# Reshaping a nanobody against Ferredoxin-2

The target, Ferredoxin-2: MTYVVTDNCIACKYTDCVEVCPVDCFYEGENTLVIHPDECIDCGVCEPECPADAIRPDTEPGMEDWVEFNRTYASQWPVITIKKDPMPDHKKYDGETGKREKYFSPNPGTGD

The starting nanobody: EVQLVESGGGLVQAGGSLRLFCAASGFTFINKLAAWLRQAPGKRREWVALILRDGTLLYADSVKDRFTISRDNAKNTVSLQMNSLKPEDTAIYFCARKSPGRGSLWGQGTQVTVSS

The two are predicted to dock like this:
């Protein structure tokens, strides 16, 4: 059981969620975040902190692909434990659908 | 040196009570997220109780109404009052802190054993 970061984070990367994670299981990409599914303790406190509603429980229908997306990049990207400024154009992309196919960058972020 | 030290664990009969303490050195708990987590043998760590930075208290469903987390700023401690203990509460209990601009810090844990 885990929480995962989904499409709504891409190109926004608000990072509010990072500040409340007691186990520091968020990892930073160039334009999104992921949760390491094996480090997450399923407490759910990060979910209401995301302004884009991007964080979902893995028990929601259709989340299996997002779990593997998060696992793939959590093993590659640097840990992020501190809130940062959102992506510069976050308002333009907030609420847009299909951002994984349009805008997702597999490149790592800078992390802490 | 920045450190958390848990204490107050022990052996107690089911239905009993214990109070755990988490003492901080090298920093203060003021305006920090504090957590109690636990891990039973062969199980994943699970959360028990949180104090958010704004003072909001949250509890896992399994301990709600039995456990109370609190912070004592004068003593620089966080505590966990555990009432109506059950054998399934048997675990090592860890205190953790999350600070702005820093990763989480953990104590070494204190054992709680609840006998039937």
């Amino acid at each position: 059981m885990t929480y995962v970061v989904t499409d709504n984070c891409i190109a926004c990367k608000y990072t509010d969620c990072v500040e409340v994670c007691p186990v520091d299981c968020f990892y930073e990409g160039e334009n999104t975040l992921v949760i390491h599914p094996d480090e997450c303790i399923d407490c759910g406190v990060c979910e209401p902190e995301c302004p884009a509603d991007a964080i979902r429980p893995d028990t929601e229908p259709g989340m299996e692909d997002w779990v593997e997306f998060n696992r793939t990049y959590a093993s590659q990207w640097p840990v992020i434990t501190i809130k940062k400024d959102p992506m510069p154009d976050h308002k333009k992309y907030d609420g847009e659908t299909g951002k994984r196919e349009k805008y997702f960058s597999p490149n790592p972020g800078t992390g802490d | 040196e920045v450190q958390l030290v848990e204490s107050g664990g022990g052996l107690v009969q089911a239905g009993g009570s214990l109070r755990l303490f988490c003492a901080a050195s090298g920093f203060t708990f003021i305006n920090k997220l504090a957590a109690w987590l636990r891990q039973a043998p062969g199980k994943r760590r699970e959360w028990v109780a949180l104090i958010l930075r704004d003072g909001t208290l949250l509890y896992a469903d399994s301990v709600k109404d039995r456990f109370t987390i609190s912070r004592d700023n004068a003593k620089n401690t966080v505590s966990l009052q555990m009432n109506s203990l059950k054998p399934e509460d048997t675990a090592i209990y860890f205190c953790a802190r999350k600070s702005p601009g820093r990763g989480s810090l953990w104590g070494q844990g204190t054992q709680v054993t609840v006998s039937s």

The site runs from a helical stretch of the target, Val18 to Val20, into loops carrying Cys21 to Asp24, much of Pro37 to Val45, and Thr81 and Ile82. It mixes greasy side chains with acidic ones, and the nanobody meets it with all three CDR loops and some framework.

Every structure and outcome here comes from a model's assessment of the interface, with nothing measured. Numbering is sequential along each chain, without an antibody scheme. All substitutions are in the nanobody, and each variant is built on and compared with the running best.

## Methionine in place of Arg53, leucine in place of Gly101

Arg53 in CDR2 forms a salt bridge with the target's Glu19, while Gly101 in CDR3 grazes that glutamate and the target's Ile82. Replacing both comes out behind in the prediction, with no reliable placement for the nanobody. The lost charge or the added bulk could be responsible.

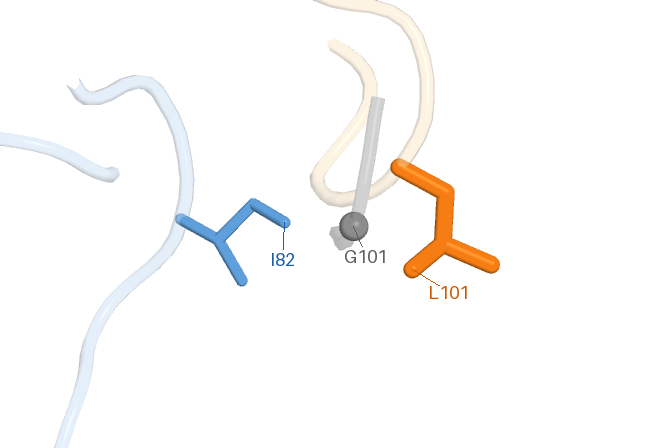
Leucine in place of Gly101, overlaid on the earlier pose near target Ile82, with the old side chain gray, the new one orange and target residues blue. Only one of the repeated predictions is pictured each time, with dashes for its possible hydrogen bonds; the text counts only contacts that most of the models share.

## Arginine in place of Lys98

Lys98 in CDR3 lies against the target's Glu19 and Thr81, forms a salt bridge with its Asp24 and hydrogen-bonds to the Thr81 backbone. With arginine, computed binding goes down and the pose becomes uncertain. The charge is unchanged, so the broad guanidinium group probably fits poorly where lysine's compact tip sits.

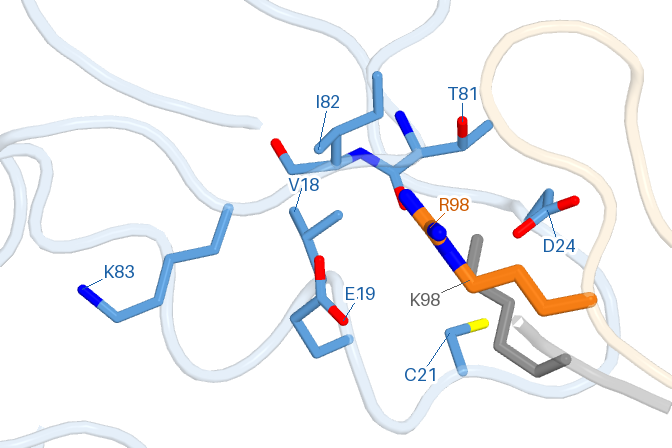
Arginine in place of Lys98, overlaid on the earlier pose among target Glu19, Asp24 and Thr81.

## Tyrosine in place of Leu33, proline in place of Arg102

Leu33 in CDR1 rests on the target's Val20, and Arg102 in CDR3 only brushes target Thr81 and Ile82. This pair is a predicted loss, leaving no dependable pose. Tyrosine may crowd the valine, or proline may bend the loop unfavorably.

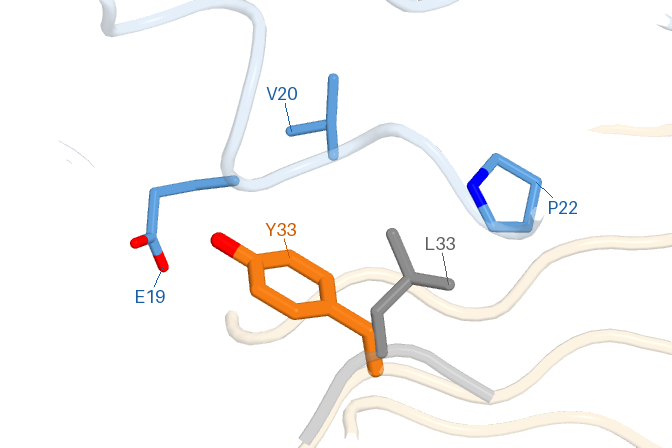
Tyrosine in place of Leu33, overlaid on the earlier pose beside target Glu19, Val20 and Pro22.

## Proline in place of Gly103

Gly103 in CDR3 makes only glancing contact with the target's Asp24 and Thr81. The proline variant comes out ahead in the prediction and becomes the running best. Its ring settles against Thr81, and it probably also stiffens the loop in a useful shape.

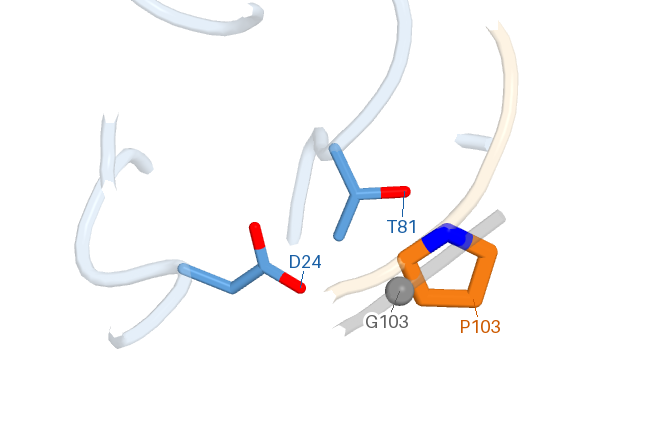
Proline in place of Gly103, with target Asp24 and Thr81.

## Tyrosine in place of Ala96

Ala96, at the base of CDR3, just reaches the target's Pro22. Computed binding drops sharply with tyrosine, and the model cannot place the nanobody with confidence. A space that holds a methyl group probably has no room for an aromatic ring.

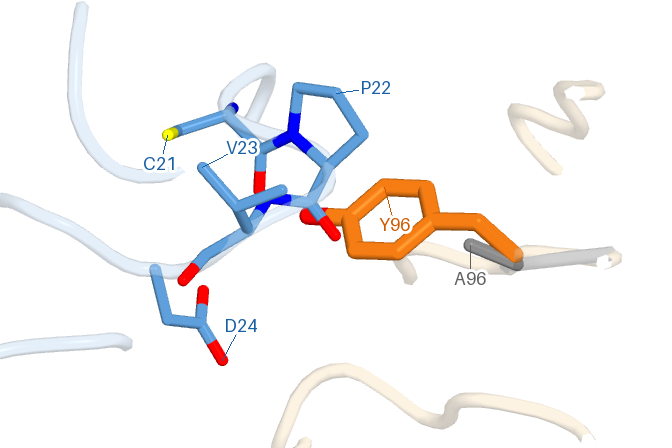
Tyrosine in place of Ala96, overlaid on the earlier pose beside target Cys21 to Asp24.

## Arginine in place of Lys98, leucine in place of Pro103

Lys98 now lies along target Glu19, Val20 and Cys21 while keeping its bonds to Asp24 and Thr81, and Pro103 leans on that same threonine. The double substitution is far inferior by the score, with an unresolved pose. Arginine has already hurt alone, and losing the proline may compound the problem.

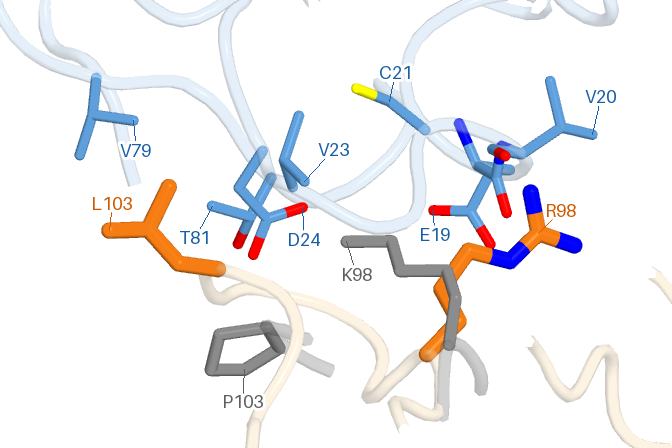
Arginine in place of Lys98 and leucine in place of Pro103, overlaid on the earlier pose near target Glu19, Asp24 and Thr81.

## Phenylalanine in place of Gly101

In the running best, the backbone of Gly101 hydrogen-bonds to the target's Glu19. Phenylalanine brings a large predicted loss, and no trustworthy pose emerges. This turn may depend on glycine's backbone freedom, or lack space for a side chain.

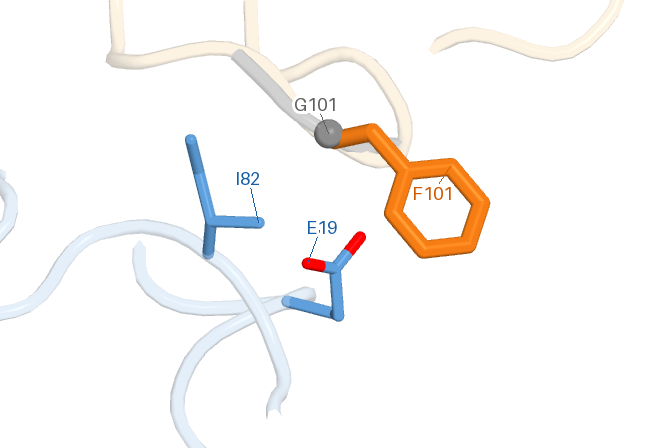
Phenylalanine in place of Gly101, with target Glu19 and Ile82.

## Valine in place of Ala34

Ala34 in CDR1 has no lasting contact with the target. With valine, computed binding goes up, making this the running best. Val34 does not engage the target either, but its neighbor Ala35 now meets target Pro22. The effect looks indirect, perhaps through a better-filled nanobody core.

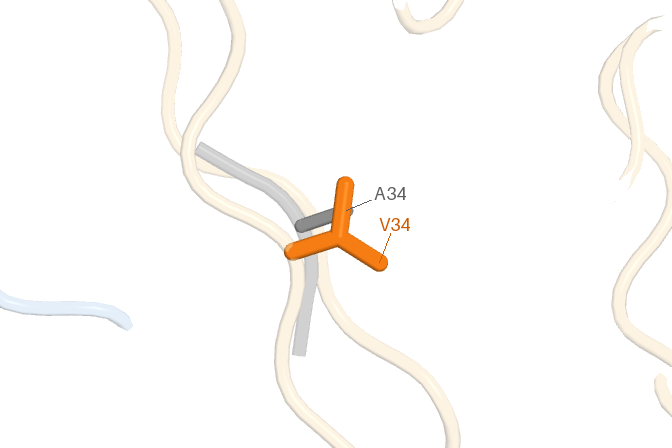
Valine in place of Ala34, with no target residue close enough to draw.

## Valine in place of Leu33, arginine in place of Lys98

Leu33 now covers the target's Val20 and Pro22, and Lys98 still pairs with target Asp24. The variant falls far behind in the prediction, without a convincing pose. Valine may be too short to cover the patch, but the accompanying arginine prevents a separate verdict on it.

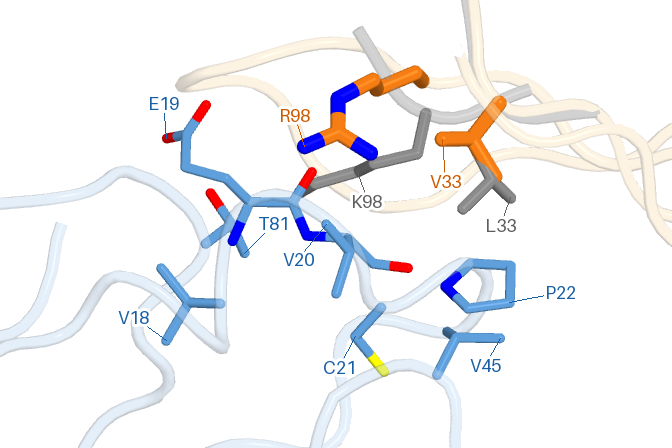
Valine in place of Leu33 and arginine in place of Lys98, overlaid on the earlier pose near target Glu19 to Pro22.

## Lysine in place of Leu50

Leu50 in CDR2 sits against the target's Cys43. Lysine sends computed binding steeply down and leaves the placement in doubt. Although the target has many acidic residues, this spot is nonpolar, and burying a charge here is probably costly.

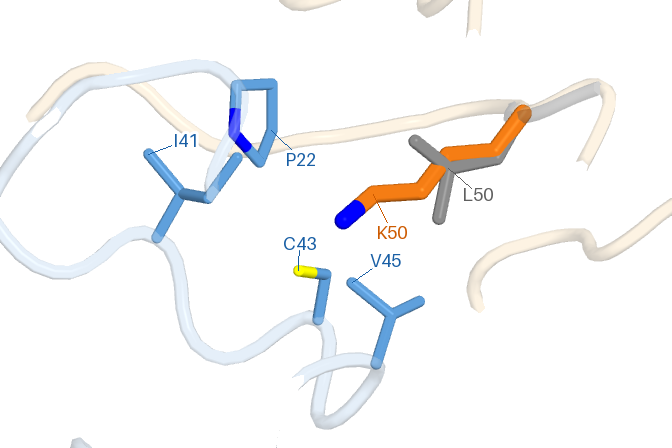
Lysine in place of Leu50, overlaid on the earlier pose near target Pro22, Ile41, Cys43 and Val45.

## Arginine in place of both Lys98 and Gly101

These CDR3 residues both touch the target's Glu19, and Lys98 also bonds to target Asp24 and Thr81. The result is a heavy predicted loss with no settled pose. Extra positive charge does not rescue Arg98, and both positions have already appeared sensitive to bulk.

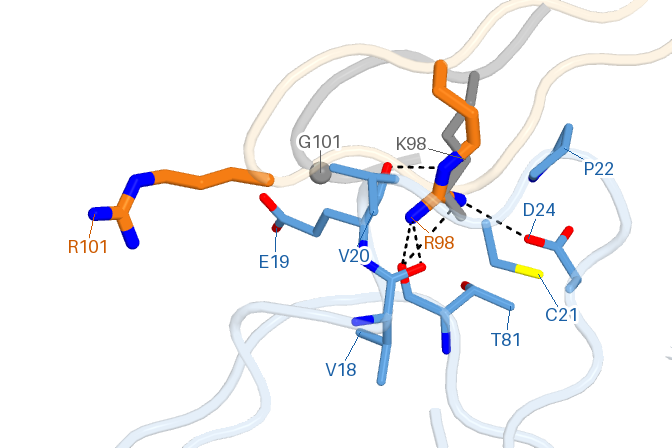
Arginine in place of Lys98 and Gly101, with target Glu19, Asp24 and Thr81.

## Proline in place of Leu50

This substitution also removes the leucine that contacts target Cys43. By the score it is much inferior, and the model finds no firm arrangement. Proline is nonpolar, but it has less reach and no backbone NH, so it likely disturbs the strand as well as the contact.

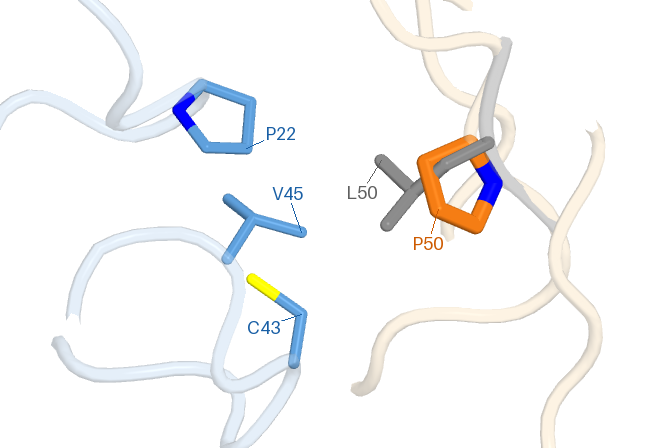
Proline in place of Leu50, overlaid on the earlier pose near target Pro22, Cys43 and Val45.

## Phenylalanine in place of Ser104

Ser104 in CDR3 touches the target's Pro22, hydrogen-bonds to its backbone, and bonds to target Asp24 through both side chain and backbone. Phenylalanine comes out far behind in the prediction. The nanobody adopts a different pose, with the ring against target Val23 and Ile41, suggesting that it cannot fit where serine sat.

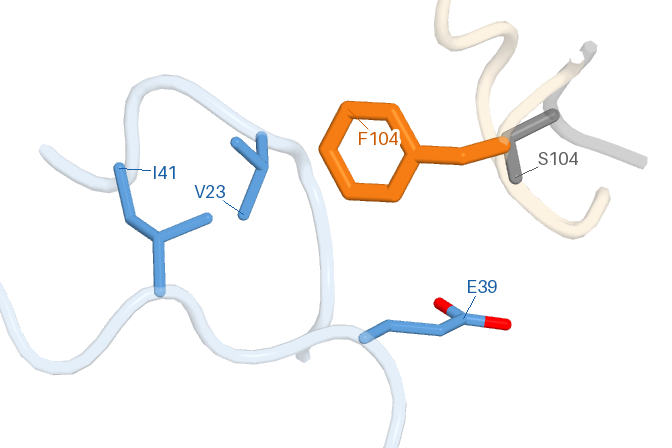
Phenylalanine in place of Ser104, with the old binder overlaid on the new pose near target Val23, Glu39 and Ile41.

## Aspartate in place of Lys32, tyrosine in place of Arg53

At this stage, neither Lys32 in CDR1 nor Arg53 holds a steady contact with the target. Changing both gives a predicted gain, and the pair is carried forward. Tyr53 lies over target Glu19 and Val20 and hydrogen-bonds to the Glu19 backbone, while Asp32 makes no regular contact. Nanobody Arg44 stops touching target Asp38, and Lys98 leaves target Val20.

A ring with a polar tip suits this mixed surface and is a plausible source of the gain, although neither substitution is tested alone.

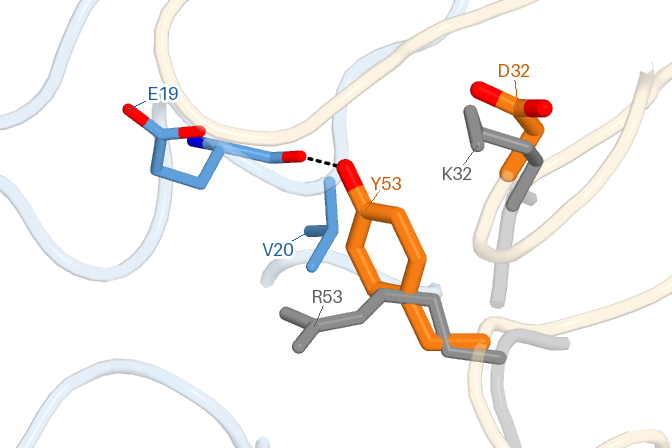
Tyrosine in place of Arg53 and aspartate in place of Lys32, with target Glu19 and Val20.

## Glycine in place of Ser104

Ser104 hydrogen-bonds to the target's Asp24 and the backbone of its Pro22. With glycine, computed binding is about level, so serine stays. Only the backbone bond to Asp24 survives here, but nanobody Arg45 now touches target Val23 and bonds to the backbone of target Glu39, which may compensate. Smallness seems to matter more than the hydroxyl.

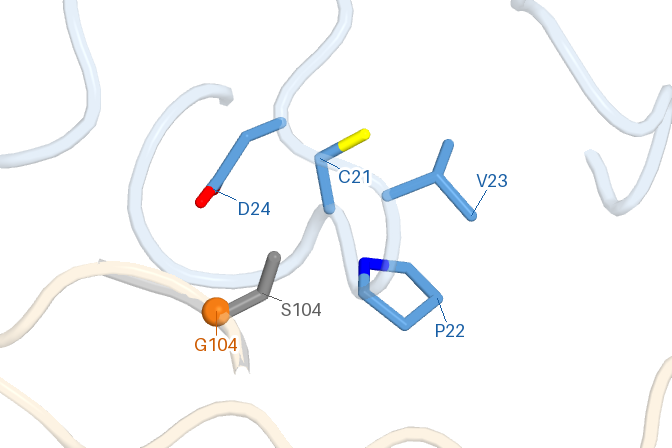
Glycine in place of Ser104, with target Cys21 to Asp24.

## Phenylalanine in place of Lys98, arginine in place of Ser99

Lys98 contacts target Glu19 and Cys21 and bonds to Asp24 and Thr81, whereas neighboring Ser99 only skims Glu19. A large predicted loss follows, and the pose is unreliable. Phenylalanine can make neither of lysine's polar bonds, a likely cause, though Arg99 may contribute.

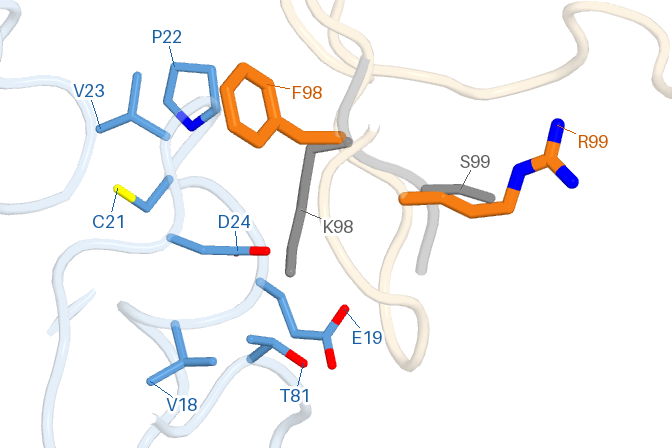
Phenylalanine in place of Lys98 and arginine in place of Ser99, overlaid on the earlier pose near target Glu19, Asp24 and Thr81.

## Isoleucine in place of Pro103

Pro103 rests against the target's Thr81. With isoleucine, the variant lands well behind in the prediction. The Thr81 contact remains, Ser104 gains a hydrogen bond to the backbone of target Cys21, and Lys98 loses touch with that cysteine. These small shifts hardly explain so large a drop, and the loss of proline's rigidity may matter more.

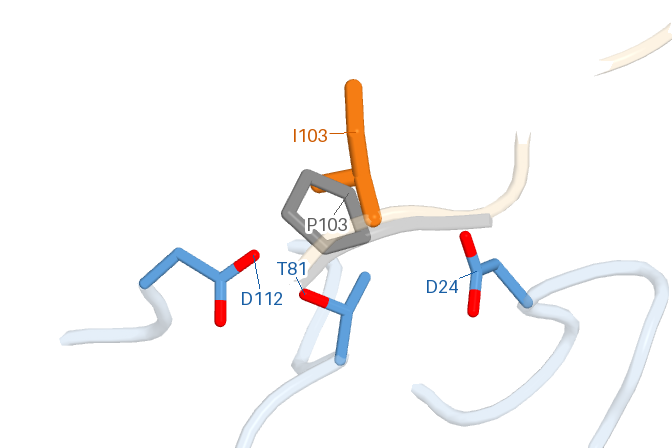
Isoleucine in place of Pro103, with target Asp24, Thr81 and Asp112.

## Leucine in place of Pro103

Leucine now replaces the proline beside target Thr81 with no accompanying substitution. Computed binding falls a long way. Leucine also touches Thr81, and Ser104 again bonds to the backbone of target Cys21, so the contacts offer no explanation. Taken with glycine and isoleucine, this suggests a preference for proline's compact, constrained shape.

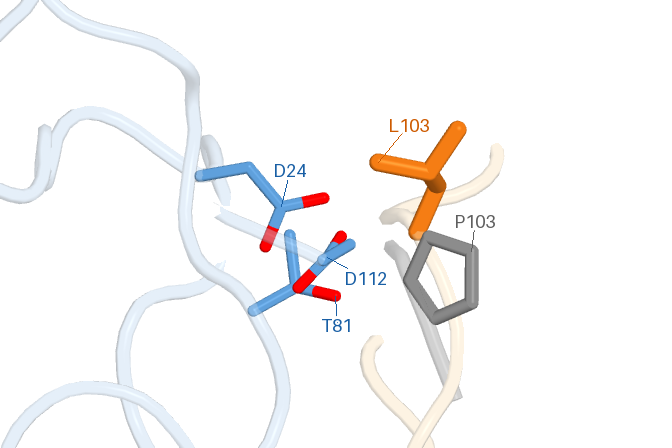
Leucine in place of Pro103, with target Asp24, Thr81 and Asp112.

## Tyrosine in place of Leu50

Leu50 still has the target's Cys43 as its partner. The tyrosine variant is inferior by the score. Its ring spreads across target Pro22, Cys43 and Val45. Nanobody Ser104 and Trp106 gain contacts with Pro22 and Arg44 with target Asp38, but Leu33 loses Pro22 and Lys98 loses target Cys21. The larger ring may enlarge its own footprint at the expense of a better fit nearby.

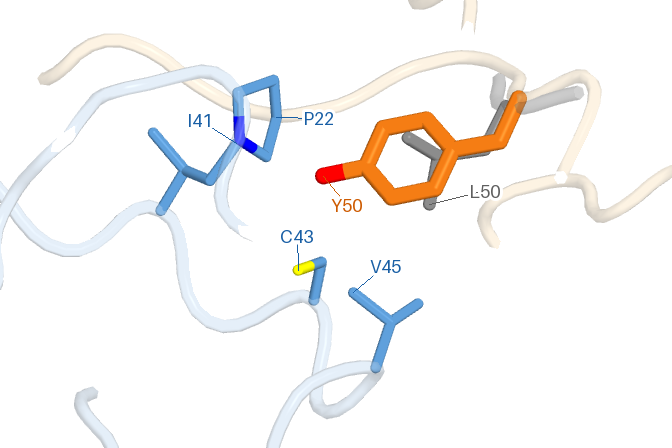
Tyrosine in place of Leu50, with target Pro22, Ile41, Cys43 and Val45.

## The resulting design

The overall best carries aspartate in place of Lys32, valine in place of Ala34, tyrosine in place of Arg53 and proline in place of Gly103. It comes out far ahead of the starting nanobody in the prediction, and its modelled interface is confident.

Its sequence: EVQLVESGGGLVQAGGSLRLFCAASGFTFINDLVAWLRQAPGKRREWVALILYDGTLLYADSVKDRFTISRDNAKNTVSLQMNSLKPEDTAIYFCARKSPGRPSLWGQGTQVTVSS

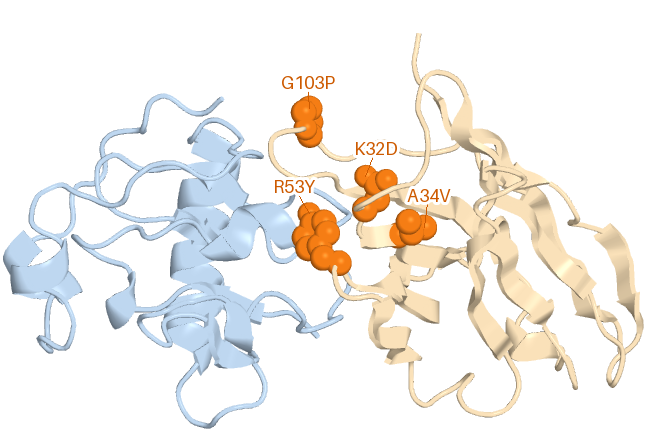
The whole final complex, with the target pale blue, the nanobody pale orange and side chains that differ from the start as orange spheres.

## What this target wants from a binder

The predictions favor a closely fitted CDR3 around the target's Glu19, Asp24 and Thr81. Nanobody position 98 wants lysine, for its salt bridge and backbone hydrogen bond, and every variant with arginine there loses ground. Around it, the preference is for alanine at 96, glycine at 101, proline at 103 and a small residue, serine or glycine, at 104.

On the target's nonpolar surface, the predictions favor keeping Leu33 over Val20 and Pro22, and Leu50 against Cys43. Tyr53, introduced together with Asp32, covers target Glu19 and Val20, while Val34 appears to help indirectly. Several nanobody residues complete the modelled interface but are never varied: Ala35 meets target Pro22, Trp47 meets Ile41 and Cys43, Leu52 meets Val45, Trp106 meets Val23, and Arg44 bonds to the backbone at Pro37 and Cys40.

The changes to avoid are bulky side chains at the small CDR3 positions, lysine, proline or tyrosine at position 50, and positive charge added simply because the target is acidic. On this surface, the predictions favor a good fit over extra size or charge.